# Nanobody mutations against a DUF2922 protein

The target was a DUF2922 domain-containing protein from Peptoniphilaceae. Its site comprised a strand, a helix and the loops following each.

Target sequence: MDKKYLNLTFVDEGQKQATLRVNTPKDGLDGNTAKAGAQAIVASGIFRAKGKFVAAQKAELVTVTSDTLFTVNE

Starting nanobody: QVQLQESGGGLVQAGESLRLSCAASGGTSSINIMGWFRQAPGKEREFVASIAVRRGSTYAMDFVKGRFTISRDNSKNTLYLQMNSLKPEDTAVYYCAAFAIRYDYGEPEVDLYWGQGTQVTVSS

Here is the predicted structure of the unmutated complex.
């Protein structure tokens, strides 16, 4: 089963980093919209590490896949 | 699951005004931030404005500052975008978005919900 989410890394006023995992239950926040989402998170002023977030530093699109190797009959 | 439905888009002349609405339903008590984004043909989706739900503090990007005002009616769980002095470059599909913070096993996660979008077309 494939699942995608974003890891957005921010820096605060004191140069401390923090990473937020952003899930999208439907399509809409992928690599093309990651910048826009990060800007909204910074602008909100409600997310903090030690201090308020002042910039987005990195965005990673994470894809998780799984293969079922066996299933026990029930 | 949070559901968002935009309305209020349409065709207007440059210099005119429109007001967009976004009704939120389902699990809305967990929403921390709501915002407006837009996407013009062939361009990336861009952030326009946001509001912190509890505090009511707002932010708008410089390219719309002074022209667009974001607001929210808490009693109706409805987000608004008042768009004044519209320009042809404001033509886009406008999306409502909601950011909900979850805390699972110590790390905060953000669930981001989108509406279906409403078309705004500004002719010269």
């Amino acid at each position: 089963m494939d699942k995608k989410y974003l890891n957005l890394t921010f820096v605060d006023e004191g140069q401390k980093q923090a990473t937020l995992r952003v899930n999208t239950p439907k399509d809409g926040l992928d690599g093309n919209t990651a910048k826009a989402g990060a800007q909204a998170i910074v602008a909100s002023g409600i997310f903090r590490a030690k201090g308020k977030f002042v910039a987005a530093q990195k965005a990673e699109l994470v894809t998780v896949t799984s293969d079922t190797l066996f299933t026990v009959n029930e | 699951q949070v559901q968002l439905q935009e309305s209020g888009g349409g065709l207007v002349q440059a210099g005119e005004s429109l007001r967009l609405s976004c009704a939120a339903s389902g699990g809305t008590s967990s929403i921390n931030i709501m915002g407006w984004f837009r996407q013009a043909p062939g361009k990336e989706r861009e952030f326009v404005a946001s509001i912190a739900v509890r505090r009511g503090s707002t932010y708008a990007m410089d390219f719309v500052k002074g022209r667009f005002t974001i607001s929210r009616d808490n009693s109706k769980n409805t987000l608004y975008l008042q768009m004044n002095s519209l320009k042809p470059e404001d033509t886009a599909v406008y999306y409502c978005a909601a950011f909900a913070i979850r805390y699972d096993y110590g790390e905060p996660e953000v669930d981001l919900y989108w509406g279906q979008g409403t078309q705004v077309t500004v002719s010269s």

All structures and outcomes came from comparing computed models, not from measurement. Numbering is sequential along each chain and follows no antibody scheme.

At the start, the binder's CDR3 paired with the target strand at Arg21 and Asn23. Binder Phe37, Phe47, Tyr59 and Phe99 covered the target helix from Ala36 to Ala43, while binder Ile33 and Ile101 met the target loop carrying Ile46 and Phe47.

## Trial 1: Y103S and E109Q

All told, the Y103S/E109Q variant was predicted to bind more strongly, and both mutations were kept. Binder Gln109 replaced a salt bridge to target Arg21 with a hydrogen bond and still bonded to target Asn23. Position 103 had no steady contact before or after. The contacts did not clearly explain the gain.

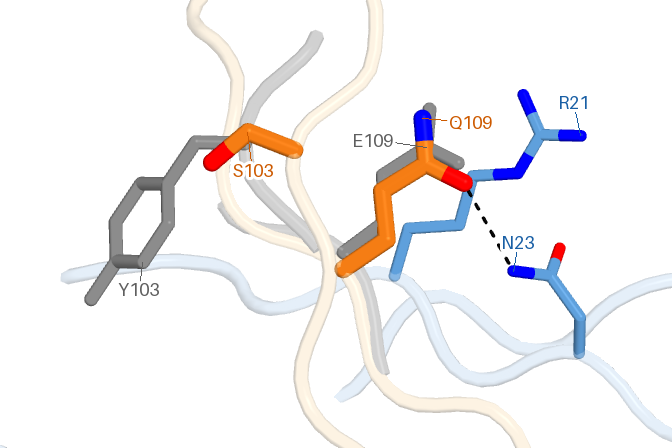
E109Q and Y103S with target Arg21 and Asn23, showing old side chains in gray, new ones in orange and target residues in blue. Each close-up shows one of several predicted models, with close polar atoms joined by dashes; the text counts only contacts that most of the models share.

## Trial 2: F99Y

The F99Y substitution reduced predicted affinity and was dropped. Binder Tyr99 still touched target Ile41 but lost Ala40, and binder Phe47 lost target Gln39 and Ala43. The added hydroxyl found no target partner and may have disturbed packing along the helix.

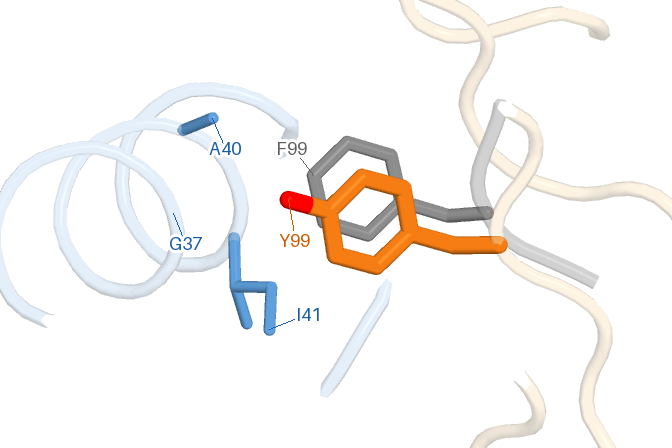
F99Y with target Gly37, Ala40 and Ile41.

## Trial 3: F99L and Y113I

The computed verdict on F99L with Y113I was detrimental, and neither was kept. Binder Phe99 had rested on target Ala40 and Ile41, and binder Tyr113 on target Pro25. With both rings replaced, the nanobody could not be placed reliably, leaving no new contacts to interpret.

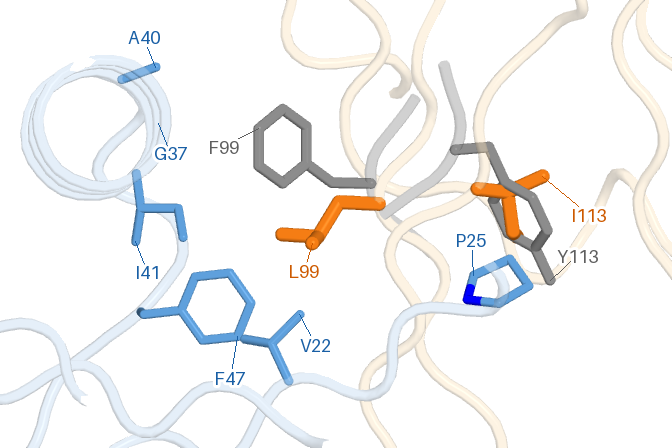
F99L and Y113I with target Pro25, Ala40, Ile41 and nearby residues.

## Trial 4: I101H

Following I101H, the modelled complex was less stable, so isoleucine stayed. Binder Ile101 had packed against target Phe47, whereas the variant's binding geometry was uncertain. A polar imidazole ring may have fitted this hydrophobic spot poorly.

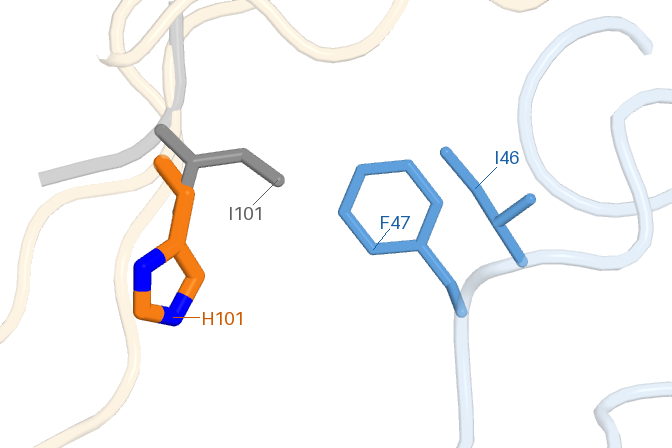
I101H with target Ile46 and Phe47.

## Trial 5: I33F

I33F probably made no difference to predicted binding and was not adopted. Binder Phe33 retained the contacts with target Ser44, Ile46 and Phe47 and also reached Ala40 and Ile41. There was apparently room for a ring, but touching more residues brought no advantage.

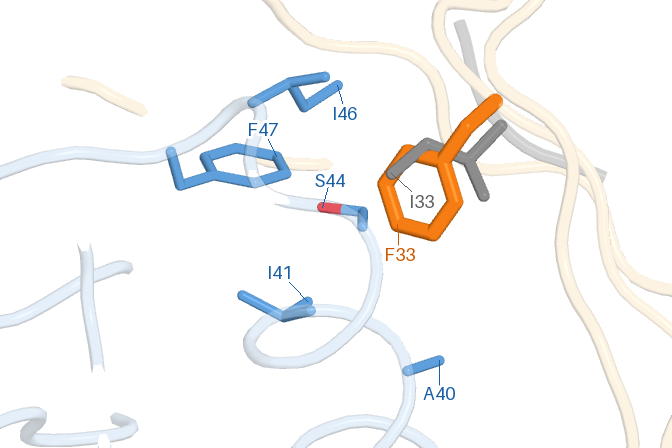
I33F with target Ala40, Ile41, Ser44, Ile46 and Phe47.

## Trial 6: A52V

Overall, the A52V variant was expected to bind more strongly and became the best design so far. Binder Ala52, in CDR2, had made no lasting contact, while valine reached target Ser44 and Ile46. Its extra methyl groups likely filled a gap at the end of the helix.

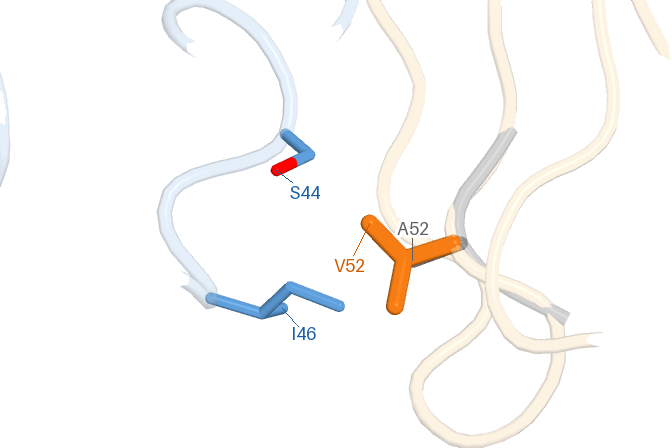
A52V with target Ser44 and Ile46.

## Trial 7: Y59R and L112I

The Y59R and L112I substitutions lowered computed affinity and were discarded. Binder Arg59 still lay against target Ala43. Binder Ile112 kept target Val22 and the backbone bond to Asn23 but lost Thr24, and binder Val52 lost target Ser44. Branching nearer the backbone may have suited position 112 less well, though neither mutation was tested alone.

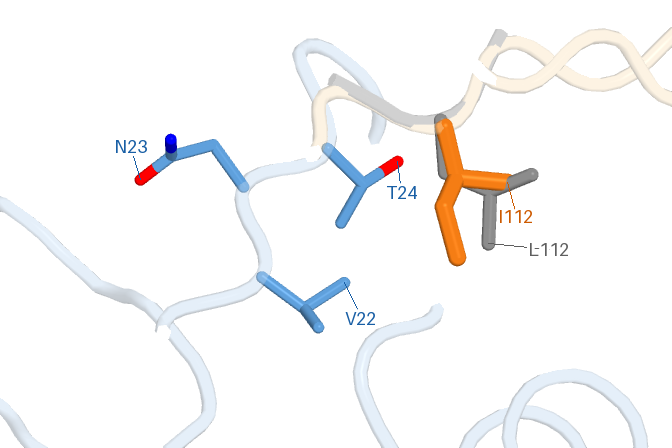
L112I with target Val22, Asn23 and Thr24.

## Trial 8: I101V and Q109E

I101V with Q109E was judged inconsequential in the models, and the best design so far stood. Binder Val101 still met target Phe47, and binder Glu109 restored the salt bridge to target Arg21. That charge pair brought no evident benefit, perhaps because its attraction was offset by the cost of shedding water.

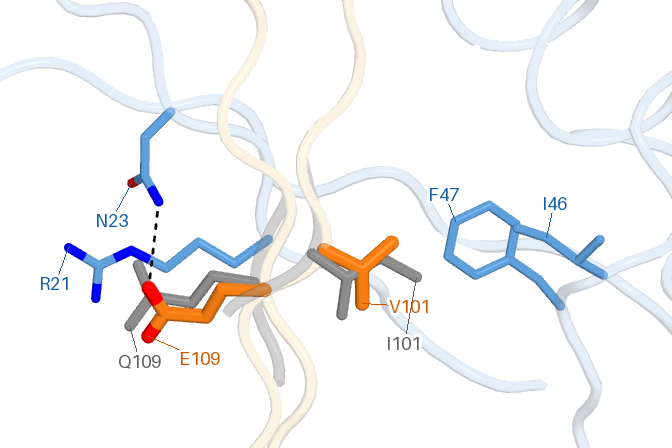
Q109E and I101V with target Arg21, Asn23, Ile46 and Phe47.

## Trial 9: N32D and I101T

After N32D and I101T, the complex was predicted to be about equally stable, and neither was retained. Binder Asp32 settled against target Ile46, which asparagine had only grazed. Binder Thr101 maintained contact with target Phe47, suggesting that a compact, branched shape sufficed there.

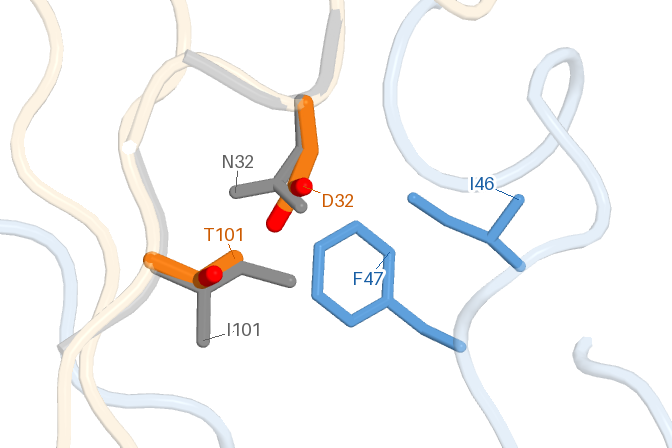
I101T and N32D with target Ile46 and Phe47.

## Trial 10: D104Y and V110I

D104Y with V110I improved predicted binding, and both were carried forward. Binder Ile110 preserved the backbone bonds to target Arg21 and Asn23 and the packing against Phe47, while exchanging Leu20 for Val22 and Ile41. The longer side chain plausibly bridged strand and helix better. Position 104 had no steady contact either way, but an indirect contribution remained possible.

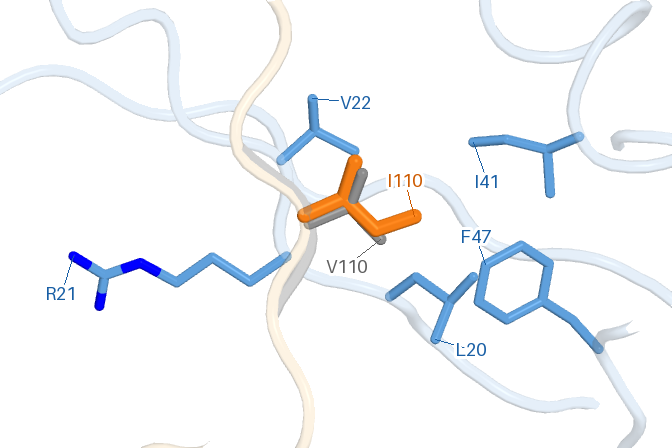
V110I with target Leu20, Arg21, Val22, Ile41 and Phe47.

## Trial 11: V52L, L112G and Y113K

Taken together, V52L, L112G and Y113K gave far weaker modelled binding and were rejected. No dependable arrangement of the complex emerged. Glycine removed the binder side chain that had covered target Val22 and Thr24, a plausible cost, but the mutations facing target Ser44 and Pro25 could also have contributed.

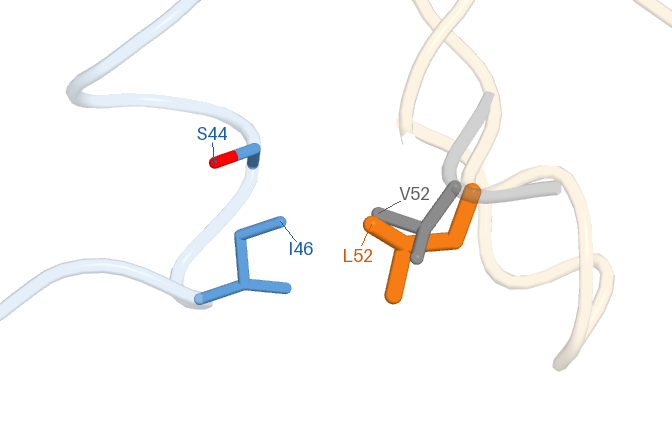
V52L with target Ser44 and Ile46, the variant overlaid on the earlier design's pose.

## Trial 12: F99Y, A100V and S103Y

The F99Y, A100V and S103Y substitutions enhanced predicted affinity, and all entered the best design so far. Like the phenylalanine before it, binder Tyr99 packed against target Gly37, Ala40 and Ile41, and it added a hydrogen bond to the Gly37 backbone. Binder positions 100 and 103 made no consistent contact. F99Y alone had hurt in trial 2, so the accompanying or intervening mutations may have positioned the hydroxyl to find a partner.

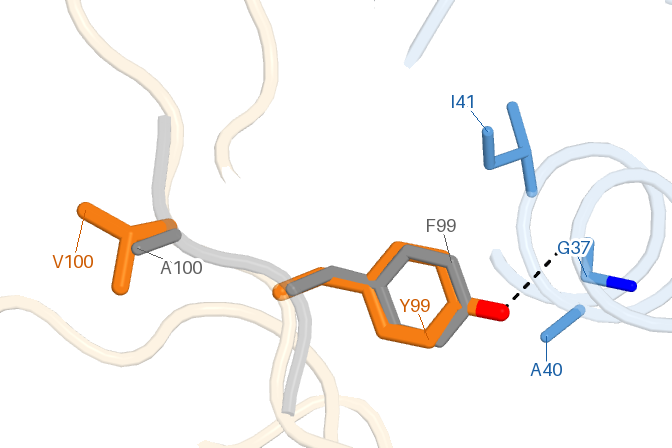
F99Y and A100V with target Gly37, Ala40 and Ile41.

## Trial 13: S50I and L112D

The predicted verdict on S50I with L112D was strongly detrimental, and both were dropped. Binder Ile50 pressed against target Ala40, Ala43 and Ser44, a surface serine had hardly reached. Binder Asp112 lost target Thr24 and the backbone bond to Asn23, and binder Tyr99 lost its bond to target Gly37. A charge beside hydrophobic target Val22, crowding at the helix, or both could have been responsible.

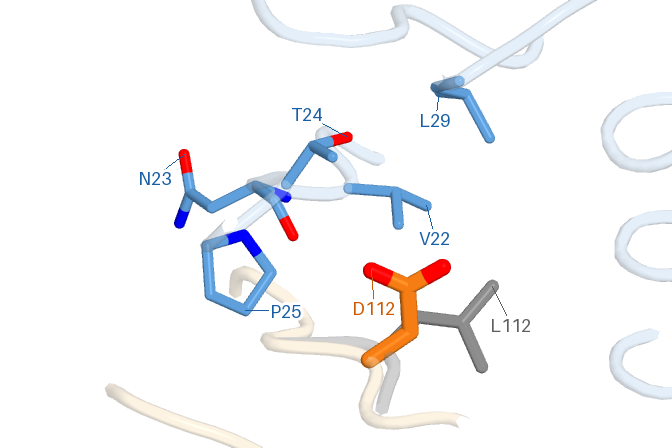
L112D with target Val22, Asn23, Thr24, Pro25 and Leu29.

## Trial 14: Y59D and L112V

Following Y59D and L112V, the computed complex was much less stable, and neither was kept. Binder Val112 held its backbone bond but, like isoleucine earlier, no longer reached target Thr24. Binder Asp59 still touched target Ala43, offering a charge to a methyl group. Either could have been costly.

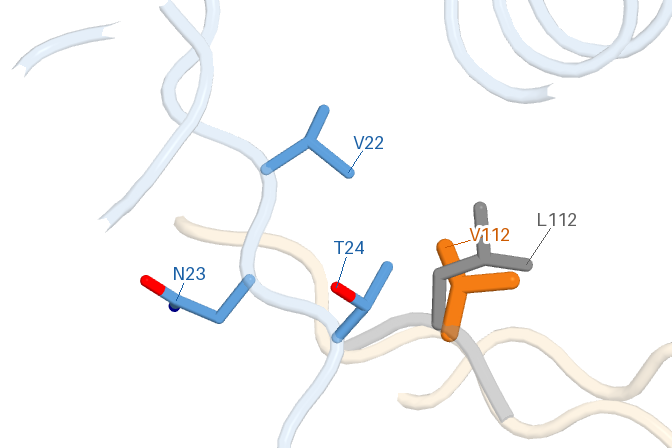
L112V with target Val22, Asn23 and Thr24.

## Trial 15: Y113G

Y113G was predicted to improve binding and was adopted. The binder gave up the ring's contact with target Pro25, but its neighboring Leu112 gained a backbone hydrogen bond to target Thr24, and its framework Glu44 bonded to target Asn32. Small, flexible glycine may have let CDR3 settle more closely along the target.

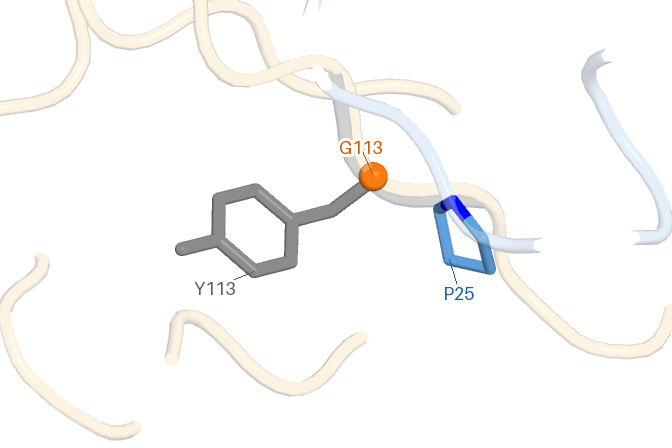
Y113G with target Pro25.

## Trial 16: V52N and I110V

In sum, the V52N/I110V variant was expected to bind far more weakly and was set aside. Binder Asn52 traded packing against target Ser44 for a hydrogen bond to its backbone. Binder Val110 touched target Leu20 and Val22 but lost Ile41, and the backbone bond from binder Leu112 to target Thr24 disappeared. Poorer nonpolar filling at either position may have outweighed the new bond.

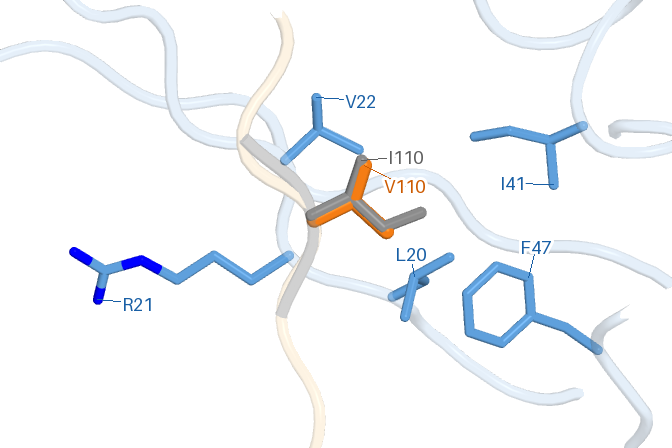
I110V with target Leu20, Arg21, Val22, Ile41 and Phe47.

## Trial 17: Y99F and R102K

The Y99F and R102K substitutions sharply reduced modelled affinity and were not retained. Binder Phe99 lost both the hydrogen bond and the packing at target Gly37, while binder Lys102 lost arginine's marginal contact with target Asn23. The missing hydroxyl seemed the likelier cause, although this trial did not isolate it.

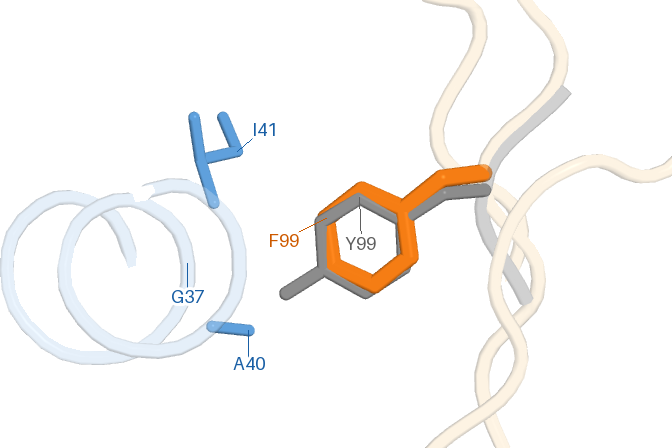
Y99F with target Gly37, Ala40 and Ile41.

## A52V, F99Y, A100V, D104Y, E109Q, V110I and Y113G combined

The overall best design came from trial 15 and carried these mutations, position 103 having returned to tyrosine. It was predicted to bind far better than the start, with a confidently modelled interface.

Final sequence: QVQLQESGGGLVQAGESLRLSCAASGGTSSINIMGWFRQAPGKEREFVASIVVRRGSTYAMDFVKGRFTISRDNSKNTLYLQMNSLKPEDTAVYYCAAYVIRYYYGEPQIDLGWGQGTQVTVSS

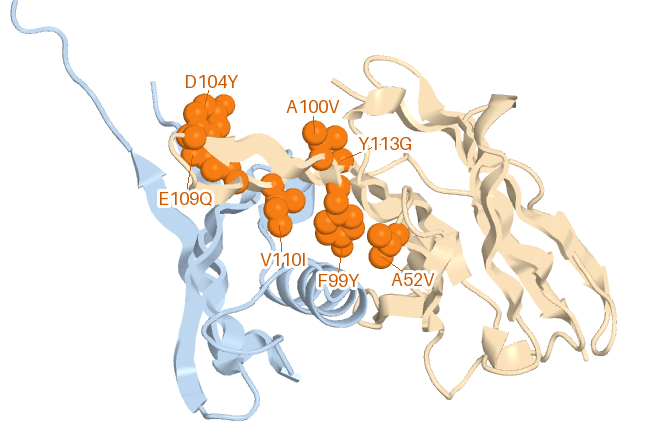
The whole final complex, with the target in pale blue, the binder in pale orange and side chains differing from the start as orange spheres.

## What the target wanted from a binder

Along the target strand, the predictions favored backbone pairing through binder positions 110 and 112, backed by hydrophobic side chains: isoleucine at 110 to reach target Ile41, and leucine at 112 to cover target Val22 and Thr24. Glutamine or glutamate at 109 engaged target Arg21, and glycine outperformed tyrosine at 113.

Over the helix, they favored the binder's aromatic Phe37, Phe47 and Tyr59, plus Tyr99 where its hydroxyl could reach target Gly37. Near target Ile46 and Phe47, they favored valine at binder position 52, a hydrophobic residue at 33 and a compact, branched one at 101.

The models argued against histidine at 101. Replacing binder Leu112, putting a charge at 59, or using leucine or asparagine at 52 also looked best avoided, though these were only tested alongside other mutations.